The target is a TerB family tellurite resistance protein from Cyanophyceae.

Target sequence: MDIQRPNAQPLSPDDELQLSKLKATIERAIADGRITSQELQSIKAVMWADGKVMPQELDLIRTLIHEKIAKDELIYEWY

Starting antibody Fv, numbered sequentially along each chain: VH: QVQLQQSGAELVRPGTSVKISCKASGYDFTESPLGWVKQRPGHGLEWIGDIHYFFDAQNYNEKFKGKATLTADTSSSTAYMQLSSLTSEDSAVYFCATAYFFHFYWGQGTTLTVSS VL: DIQMTQSSSSFSVSLGDRTTITCKASEDLKKYLAWFQQKPGNAPRLLISGASKLQTGVPSRFSGSGSGKDYTLSITSLQTEDVATYYCQQDIRSIGTFGGGTKLEIK

Predicted structure:
Amino acid sequence: MDIQRPNAQPLSPDDELQLSKLKATIERAIADGRITSQELQSIKAVMWADGKVMPQELDLIRTLIHEKIAKDELIYEWY
Amino acid sequence: QVQLQQSGAELVRPGTSVKISCKASGYDFTESPLGWVKQRPGHGLEWIGDIHYFFDAQNYNEKFKGKATLTADTSSSTAYMQLSSLTSEDSAVYFCATAYFFHFYWGQGTTLTVSS
Amino acid sequence: DIQMTQSSSSFSVSLGDRTTITCKASEDLKKYLAWFQQKPGNAPRLLISGASKLQTGVPSRFSGSGSGKDYTLSITSLQTEDVATYYCQQDIRSIGTFGGGTKLEIK
Repeated sequence: MDIQRPNAQPLSPDDELQLSKLKATIERAIADGRITSQELQSIKAVMWADGKVMPQELDLIRTLIHEKIAKDELIYEWY
Repeated sequence: QVQLQQSGAELVRPGTSVKISCKASGYDFTESPLGWVKQRPGHGLEWIGDIHYFFDAQNYNEKFKGKATLTADTSSSTAYMQLSSLTSEDSAVYFCATAYFFHFYWGQGTTLTVSS
Repeated sequence: DIQMTQSSSSFSVSLGDRTTITCKASEDLKKYLAWFQQKPGNAPRLLISGASKLQTGVPSRFSGSGSGKDYTLSITSLQTEDVATYYCQQDIRSIGTFGGGTKLEIK
């Protein structure tokens, strides 16, 4: 399914900062190809820090974590 | 303390479905994924799949696609595994498991017997 | 899929002896290998992760070693409570494959 639903307006400077902070947190956590429960908790905390979650943040989680786990490119570290 | 409490033993007929539950306590259920393991006598252990509540996503062992469906209810901190089109090969003990901080936790197991 | 082979399905050993359990993978695991202990009627118990990292609360008579495709769990000074089935598992992939298990019995 190829659905493009662009945001009708540019992200605010605060939203861009939040998105950049989340992306950096995720990239640091997945740098070695593995992600722990502690790192997932830290990512969740960053995403919810301002009490809201943007669609762009959900897209980062989907592309950098979920899709990579499904393709065996990222491994959840159980132990 | 982290605990995973599974539903009780099931005795069911072939061709039916069953839903096994795993209730979590002692931690935030949404902070870690939860996995499911099958154990048949003489066949060892098999990882079925896992569910990641954070983004409502599942990761399945190919062998169990179409057989197992993993869901969760975050309001009750309960994970579910539904097994469909049951045969005698589905008779097993099923475990849920999760990692939280520096430890790996298991449920007590749920025995499923598929018998005519 | 990565195949995990434990060549011995069972051992009979004497109390106090040293024993080893082997696990062979079809691919290089880069030490992403775990060992579990399971007694009848119980859930498995994680003993070792990362091929050699002993888990908290596991007796020091347990140790793990190996690299590449070949891994070993060692138990020194075998105790009665060590009678169990032992499984290796690769965790280099998102779906971890278990070995077939090795049952340890006292002579």

Every binding verdict here is computed from predicted structures, and nothing is measured.

The first candidate combines heavy-chain p.Asp28Asn with light-chain p.Tyr32Phe + p.Asp91Glu + p.Arg93Pro. Of the two, this variant and the starting design, the starting design is by far the better predicted binder. There, heavy-chain Asp28 forms a salt bridge with target Lys44, while light-chain Asp91 and Arg93 pair with target Arg34 and Asp72. Removing two of those charges may hurt, but the variant has no reliable pose to inspect.

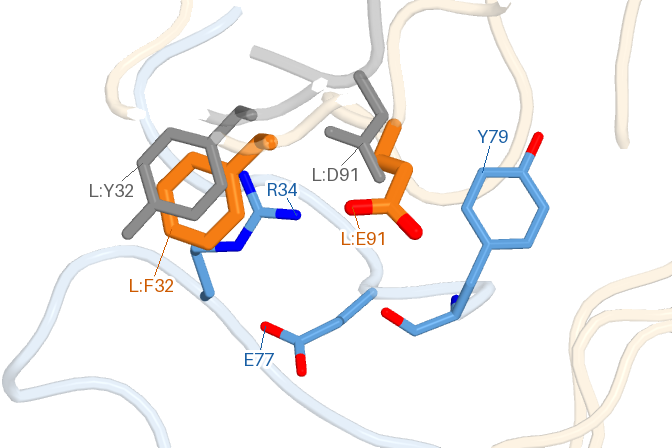
Light-chain p.Asp91Glu + p.Tyr32Phe, overlaid on the earlier pose near target Arg34 and Tyr79, with old side chains gray, new ones orange and target residues blue. The close-ups each come from a single predicted structure, whose polar contacts are dashed; the text counts only contacts that most of the models share.

Assessed next is heavy-chain p.Pro33Arg + p.Asp50Ser with light-chain p.Ile92Pro, which is predicted to underperform the running best badly. Heavy-chain Pro33 lies against target Leu40, Tyr76 and Trp78, and Asp50 also meets that tryptophan. A long, charged arginine plausibly suits this greasy patch poorly, though the variant's placement is too uncertain to tell.

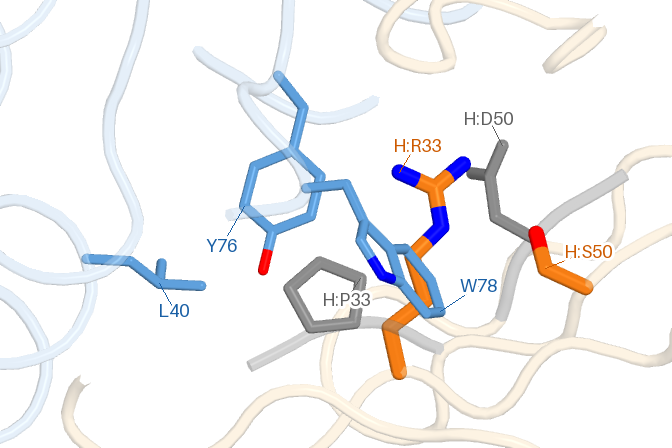
Heavy-chain p.Pro33Arg + p.Asp50Ser beside target Leu40, Tyr76 and Trp78.

Our model estimates that heavy-chain p.Ala99Leu + p.Phe102Gln sharply diminishes binding. In the running best, these CDR-H3 residues rest against target Trp78 and Gln38, respectively. No dependable pose emerges for the variant, leaving the loss unexplained.

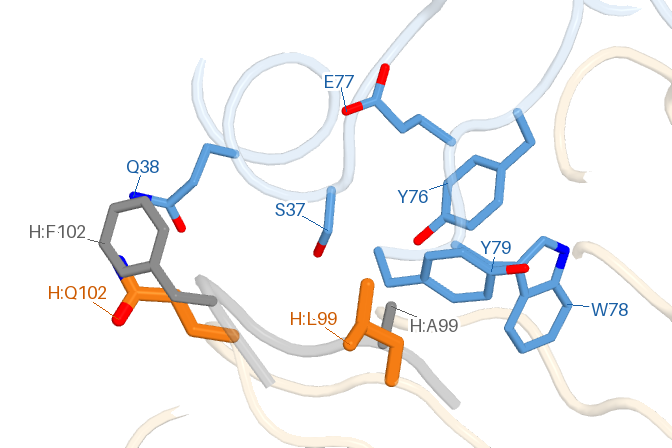
Heavy-chain p.Ala99Leu + p.Phe102Gln near target Gln38 and Trp78.

Think of heavy-chain p.Thr30Trp + p.Gln58Tyr with light-chain p.Ser94Phe as a large predicted downgrade. Heavy-chain Thr30 hydrogen-bonds to target Lys44, and light-chain Ser94 to target Asp72. Bulky rings may be poor substitutes for small hydroxyl groups beside these charges, although the model cannot place the variant with confidence.

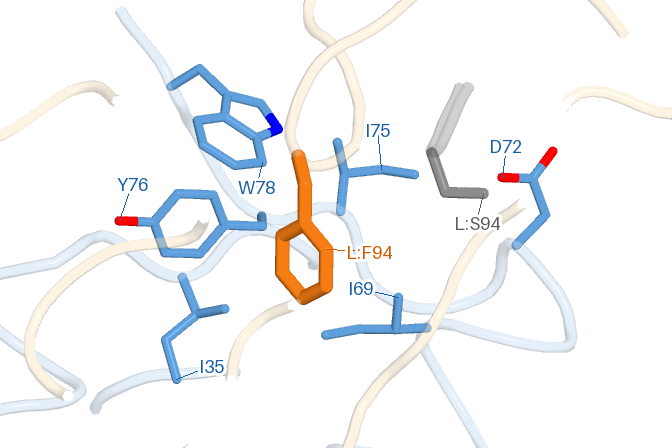
Light-chain p.Ser94Phe, overlaid on the earlier pose near target Ile69 and Asp72.

Between the running best and heavy-chain p.Tyr100Leu with light-chain p.Ser94Arg, the better predicted binder is the running best. The arginine touches target Asp72 but neither keeps serine's hydrogen bonds nor forms a salt bridge. Heavy-chain position 100 gives up its faint contacts, and heavy-chain Thr30 loses its bond to target Lys44. Opposite charges can sit together without pairing.

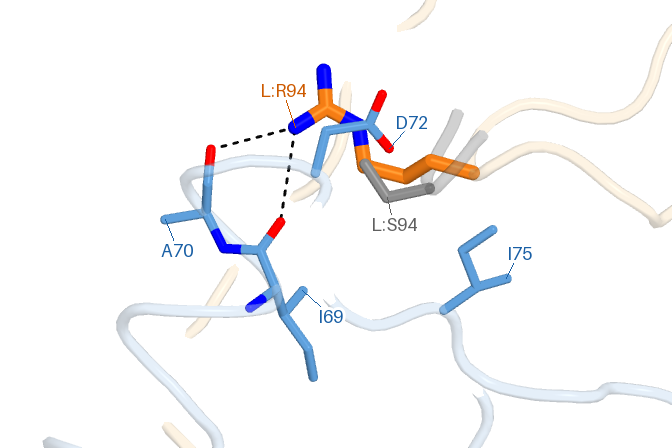
Light-chain p.Ser94Arg near target Ile69 and Asp72.

On assessment, heavy-chain p.Phe55Ile + p.Phe101Asp outperforms the running best in predicted binding and takes its place. In CDR-H2, Ile55 keeps phenylalanine's contacts with target Ile61 and Ile65 and adds a backbone hydrogen bond to target His66. A compact hydrophobe may let the loop settle closer. The gain comes even though heavy-chain Asp101 merely grazes target Gln38 and light-chain Asp91 loses its salt bridge.

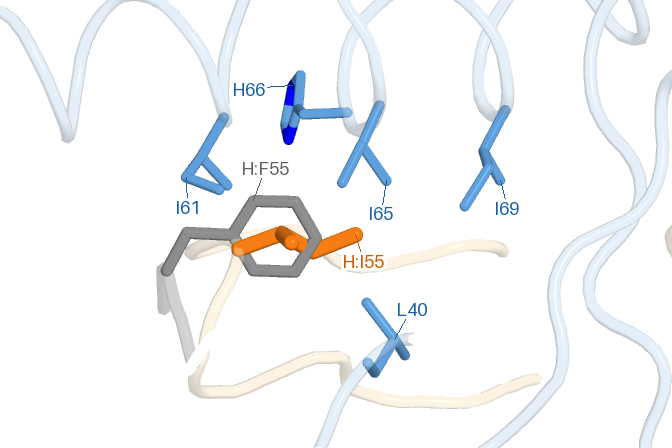
Heavy-chain p.Phe55Ile among target Ile61, Ile65 and His66.

For light-chain p.Ser49Leu + p.Asp91Pro + p.Ser94Pro, the model estimates greatly diminished binding. Light-chain Ser49 and Asp91 flank target Tyr79, while Asp91 and Ser94 hydrogen-bond to target Arg34 and Asp72. Proline restricts the backbone and lacks an amide hydrogen, so two might distort CDR-L3; no trustworthy pose is available to check.

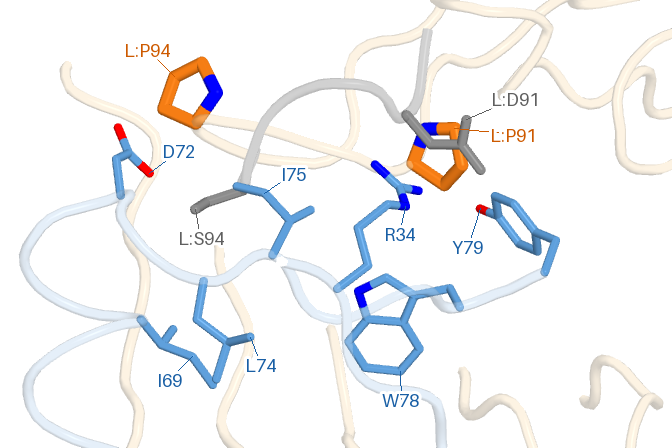
Light-chain p.Asp91Pro + p.Ser94Pro, overlaid on the earlier pose near target Arg34, Asp72 and Tyr79.

Consider heavy-chain p.Glu31Asp with light-chain p.Asp91Tyr + p.Ser94Lys a predicted upgrade, and the new running best. Heavy-chain Asp31 turns simple contact with target Lys44 into a salt bridge. Light-chain Lys94 makes the salt bridge with target Asp72 that arginine did not, and hydrogen-bonds to the backbone of target Ile69. Light-chain Tyr91 preserves the contacts with target Arg34 and Tyr79. Better charge pairing is a likely contributor.

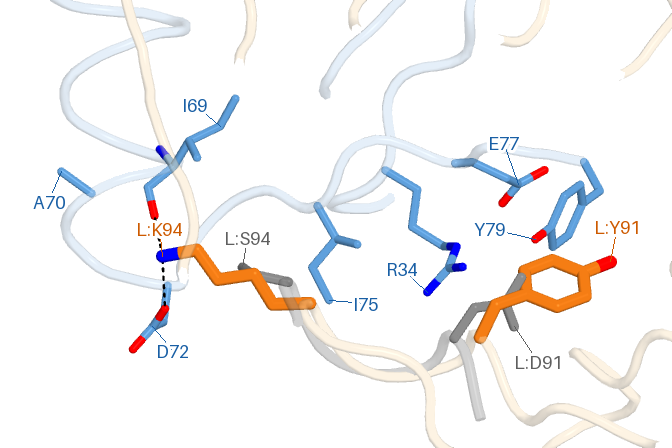
Light-chain p.Ser94Lys + p.Asp91Tyr near target Arg34, Ile69, Asp72 and Tyr79.

Of the running best and heavy-chain p.Ala99Leu + p.Phe104Leu with light-chain p.Ile92Val, the variant is expected to bind better, so it carries forward. Both leucines retain contact with target Trp78, and light-chain Val92 keeps the backbone bond to target Arg34. Heavy-chain His52 and Ile55 now reach target Leu40, while heavy-chain Asp28 and Thr30 release target Lys44. Leu99 also appeared in a much weaker candidate, so its value probably depends on its surroundings.

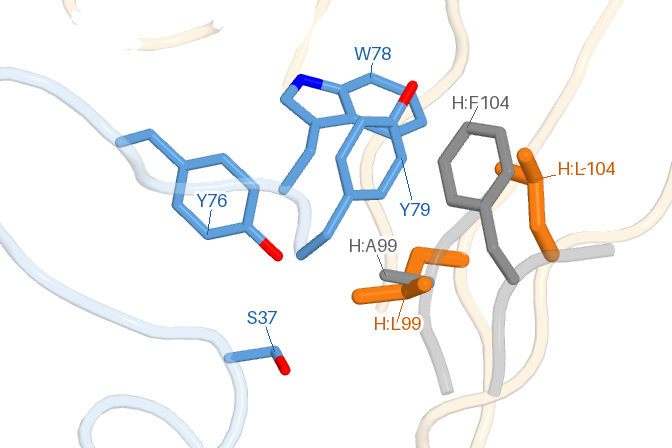
Heavy-chain p.Ala99Leu + p.Phe104Leu beside target Trp78 and Tyr79.

Assessed together, heavy-chain p.Pro33Ala + p.Asp56Asn + p.Ala97Leu is predicted to perform like the running best, which stays. Ala33 still meets target Tyr76 and Trp78, and Asn56 retains the backbone bond to target His66, which apparently needs no negative charge. Leu97 adds contact with target Trp78 without a net benefit.

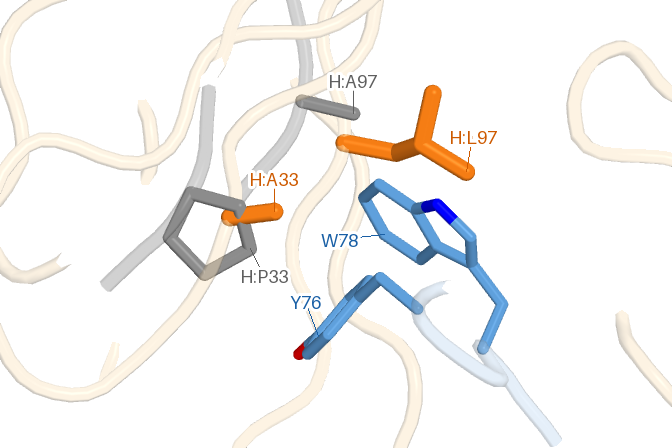
Heavy-chain p.Pro33Ala + p.Ala97Leu beside target Tyr76 and Trp78.

The model estimates that heavy-chain p.Leu34Met + p.Ala57Pro + p.Phe102Tyr diminishes binding. Met34 and Tyr102 keep their predecessors' contacts, but position 57 shifts from target Ile69 to His66, and neighbouring Asp56 loses its hold on that histidine. Proline may be bending CDR-H2 unfavorably.

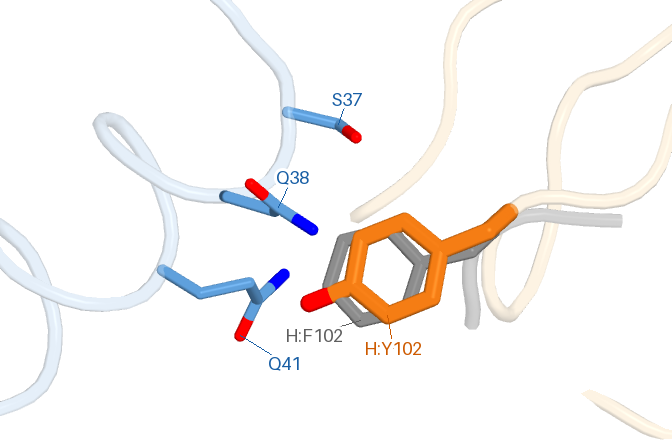
Heavy-chain p.Phe102Tyr near target Ser37, Gln38 and Gln41.

Think of heavy-chain p.Ser32Tyr + p.Leu34Met + p.Gln58Lys + p.Leu99Glu as an upgrade to predicted binding; all four carry forward. Tyr32 reaches target Ser37 and Gln41, where serine had no lasting contact. Glu99 stays against target Trp78 while hydrogen-bonding to the hydroxyl-bearing target Ser37 and Tyr76, something leucine's side chain cannot do. These two are the likeliest contributors, since Met34 only brushes the target and Lys58 makes no consistent contact.

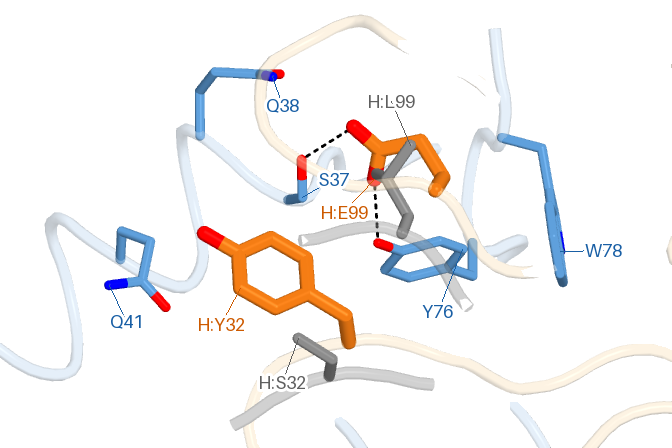
Heavy-chain p.Leu99Glu + p.Ser32Tyr near target Ser37, Gln41, Tyr76 and Trp78.

Comparing heavy-chain p.Phe54Asp + p.Ile55Thr + p.Asp56Tyr with the running best, the better predicted binder is the running best. Phe54 and Ile55 cover target Leu40, Met47 and Ile65, and their polar replacements abandon those residues. Tyr56 loses the backbone bond to target His66. Asp54 gains a salt bridge with target Lys44, but heavy-chain Asp28 loses its own. The new polar bonds apparently cannot repay the lost hydrophobic packing.

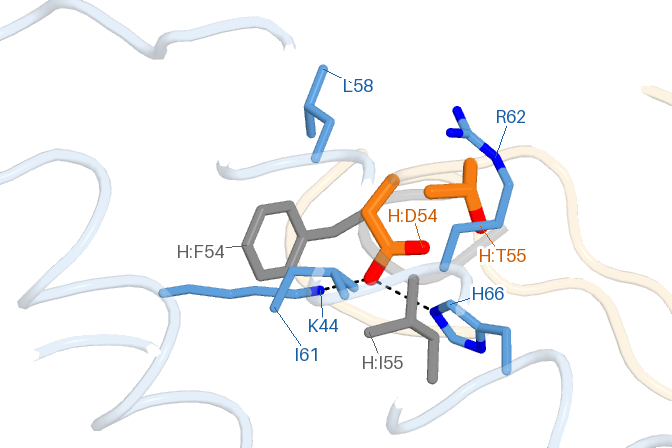
Heavy-chain p.Ile55Thr + p.Phe54Asp near target Lys44, Ile61 and His66, with the old binder overlaid on the new pose.

When assessed, heavy-chain p.Tyr32His + p.Ile55Val + p.Ala57Thr + p.Phe102Gly performs like the running best in the prediction and is not kept. Val55 preserves the packing on target Leu40 and Ile65, and Thr57 that on target Ile69. His32 and Gly102 only skim the target where their predecessors packed. The replacements may be individually mild or may offset one another.

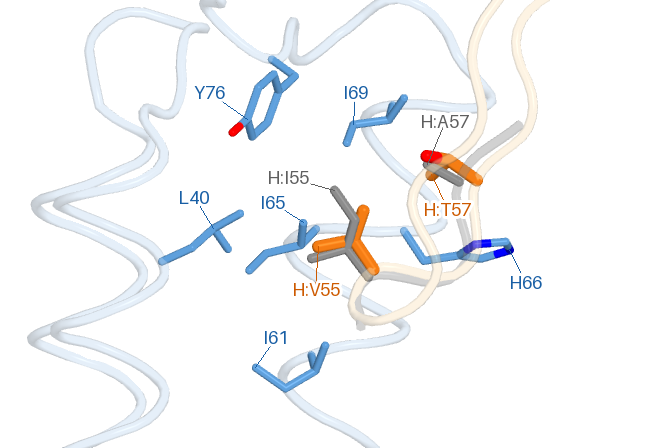
Heavy-chain p.Ile55Val + p.Ala57Thr near target Leu40, Ile65 and Ile69.

By our model's estimate, heavy-chain p.Tyr53Leu + p.Ala57Thr + p.Phe102Gly boosts binding, making it the running best. Thr57 again rests on target Ile69, Gly102 gives up target Gln38, and position 53 has no stable contact before or after. The contacts do not explain the gain. The previous candidate shares two of these replacements, so adding Leu53 or retaining Tyr32 and Ile55 may make the difference.

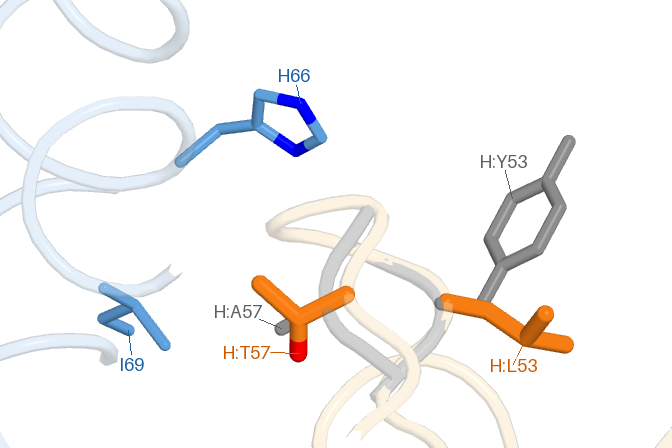
Heavy-chain p.Ala57Thr + p.Tyr53Leu near target His66 and Ile69.

Regard heavy-chain p.His52Trp with light-chain p.Tyr91Phe as a steep downgrade in predicted binding. Lacking tyrosine's hydroxyl, Phe91 loses the hydrogen bond to the backbone of target Tyr79. Trp52 keeps histidine's contacts with target Leu40 and Tyr76, but its bulk may crowd heavy-chain Ile55, which leaves that leucine. Light-chain Val92 also loses its bond to target Arg34. Either replacement could be responsible.

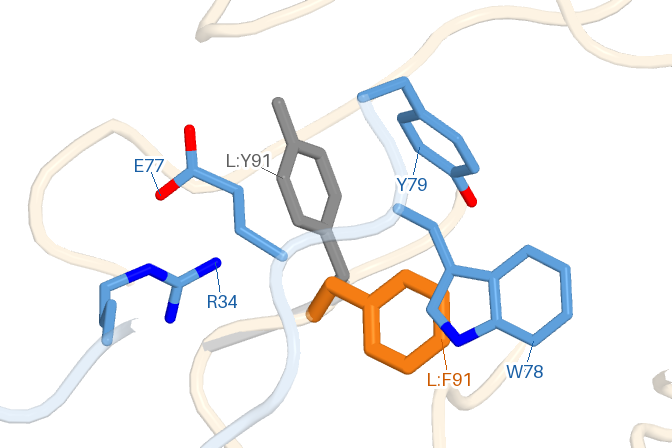
Light-chain p.Tyr91Phe beside target Arg34, Trp78 and Tyr79.

Of the running best and heavy-chain p.Tyr32Gln + p.Ile55Asn, the running best is expected to bind far better. Gln32 trades packing on target Ser37 and Gln41 for a hydrogen bond to target Tyr76. Asn55 leaves target Leu40 and Ile65 and loses the backbone bond to target His66, while neighbouring residues shift. As with threonine, a polar side chain at heavy-chain position 55 seems ill suited to this hydrophobic surface.

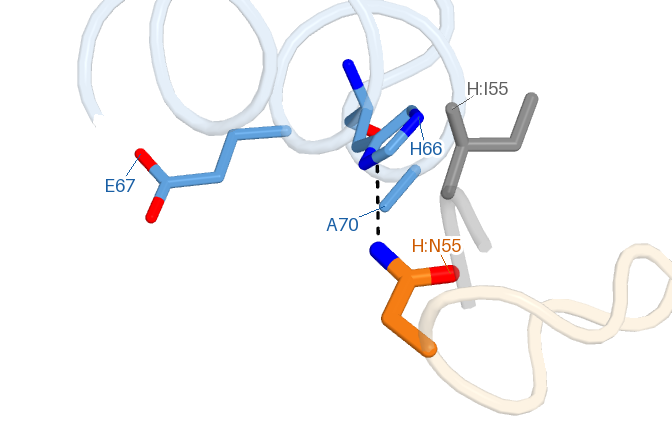
Heavy-chain p.Ile55Asn near target His66, Glu67 and Ala70, with the old binder overlaid on the new pose.

The overall best is the candidate that introduced heavy-chain p.Tyr53Leu + p.Ala57Thr + p.Phe102Gly, together with everything carried forward before it. Its interface is modelled with confidence, and it is predicted to bind far better than the start.

Final sequence: VH: QVQLQQSGAELVRPGTSVKISCKASGYDFTDYPMGWVKQRPGHGLEWIGDIHLFIDTKNYNEKFKGKATLTADTSSSTAYMQLSSLTSEDSAVYFCATEYDGHLYWGQGTTLTVSS VL: DIQMTQSSSSFSVSLGDRTTITCKASEDLKKYLAWFQQKPGNAPRLLISGASKLQTGVPSRFSGSGSGKDYTLSITSLQTEDVATYYCQQYVRKIGTFGGGTKLEIK

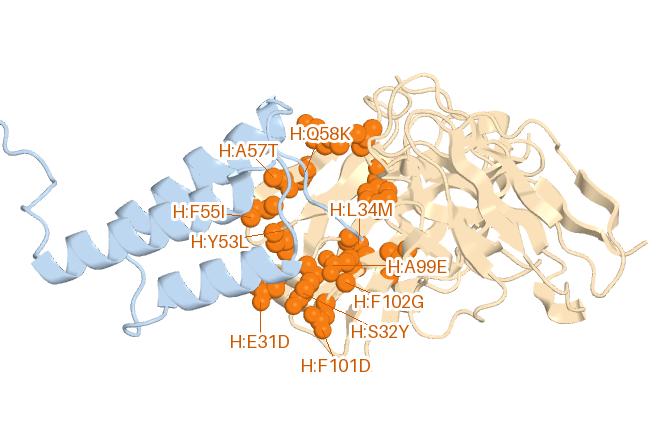
The final complex, with the target pale blue, the binder pale orange and side chains that differ from the start as orange spheres.

The predictions favor a binder that encloses the target's terminal Trp78 and Tyr79 between its two chains. Heavy-chain Pro33, Trp47 and Leu104 supply nonpolar surface, while light-chain Gln89 and Tyr91 hydrogen-bond to target Tyr79. On the target's Leu40, Met47 and Ile65, they favor hydrophobic partners: phenylalanine at heavy-chain position 54 and isoleucine or valine at 55, with the CDR-H2 backbone bonded to target His66.

Around these patches, the favored design pairs heavy-chain Asp31 with target Lys44 and light-chain Lys94 with target Asp72. Heavy-chain Glu99 bonds to target Ser37 and Tyr76, heavy-chain Tyr32 covers target Ser37 and Gln41, and the CDR-L3 backbone holds target Arg34.

Because replacements always come in groups, the warnings are inferences too. The predictions disfavor polar residues at heavy-chain positions 54 and 55, new prolines in CDR-L3 or at heavy-chain position 57, and enlarging heavy-chain His52 while removing the hydroxyl of light-chain Tyr91.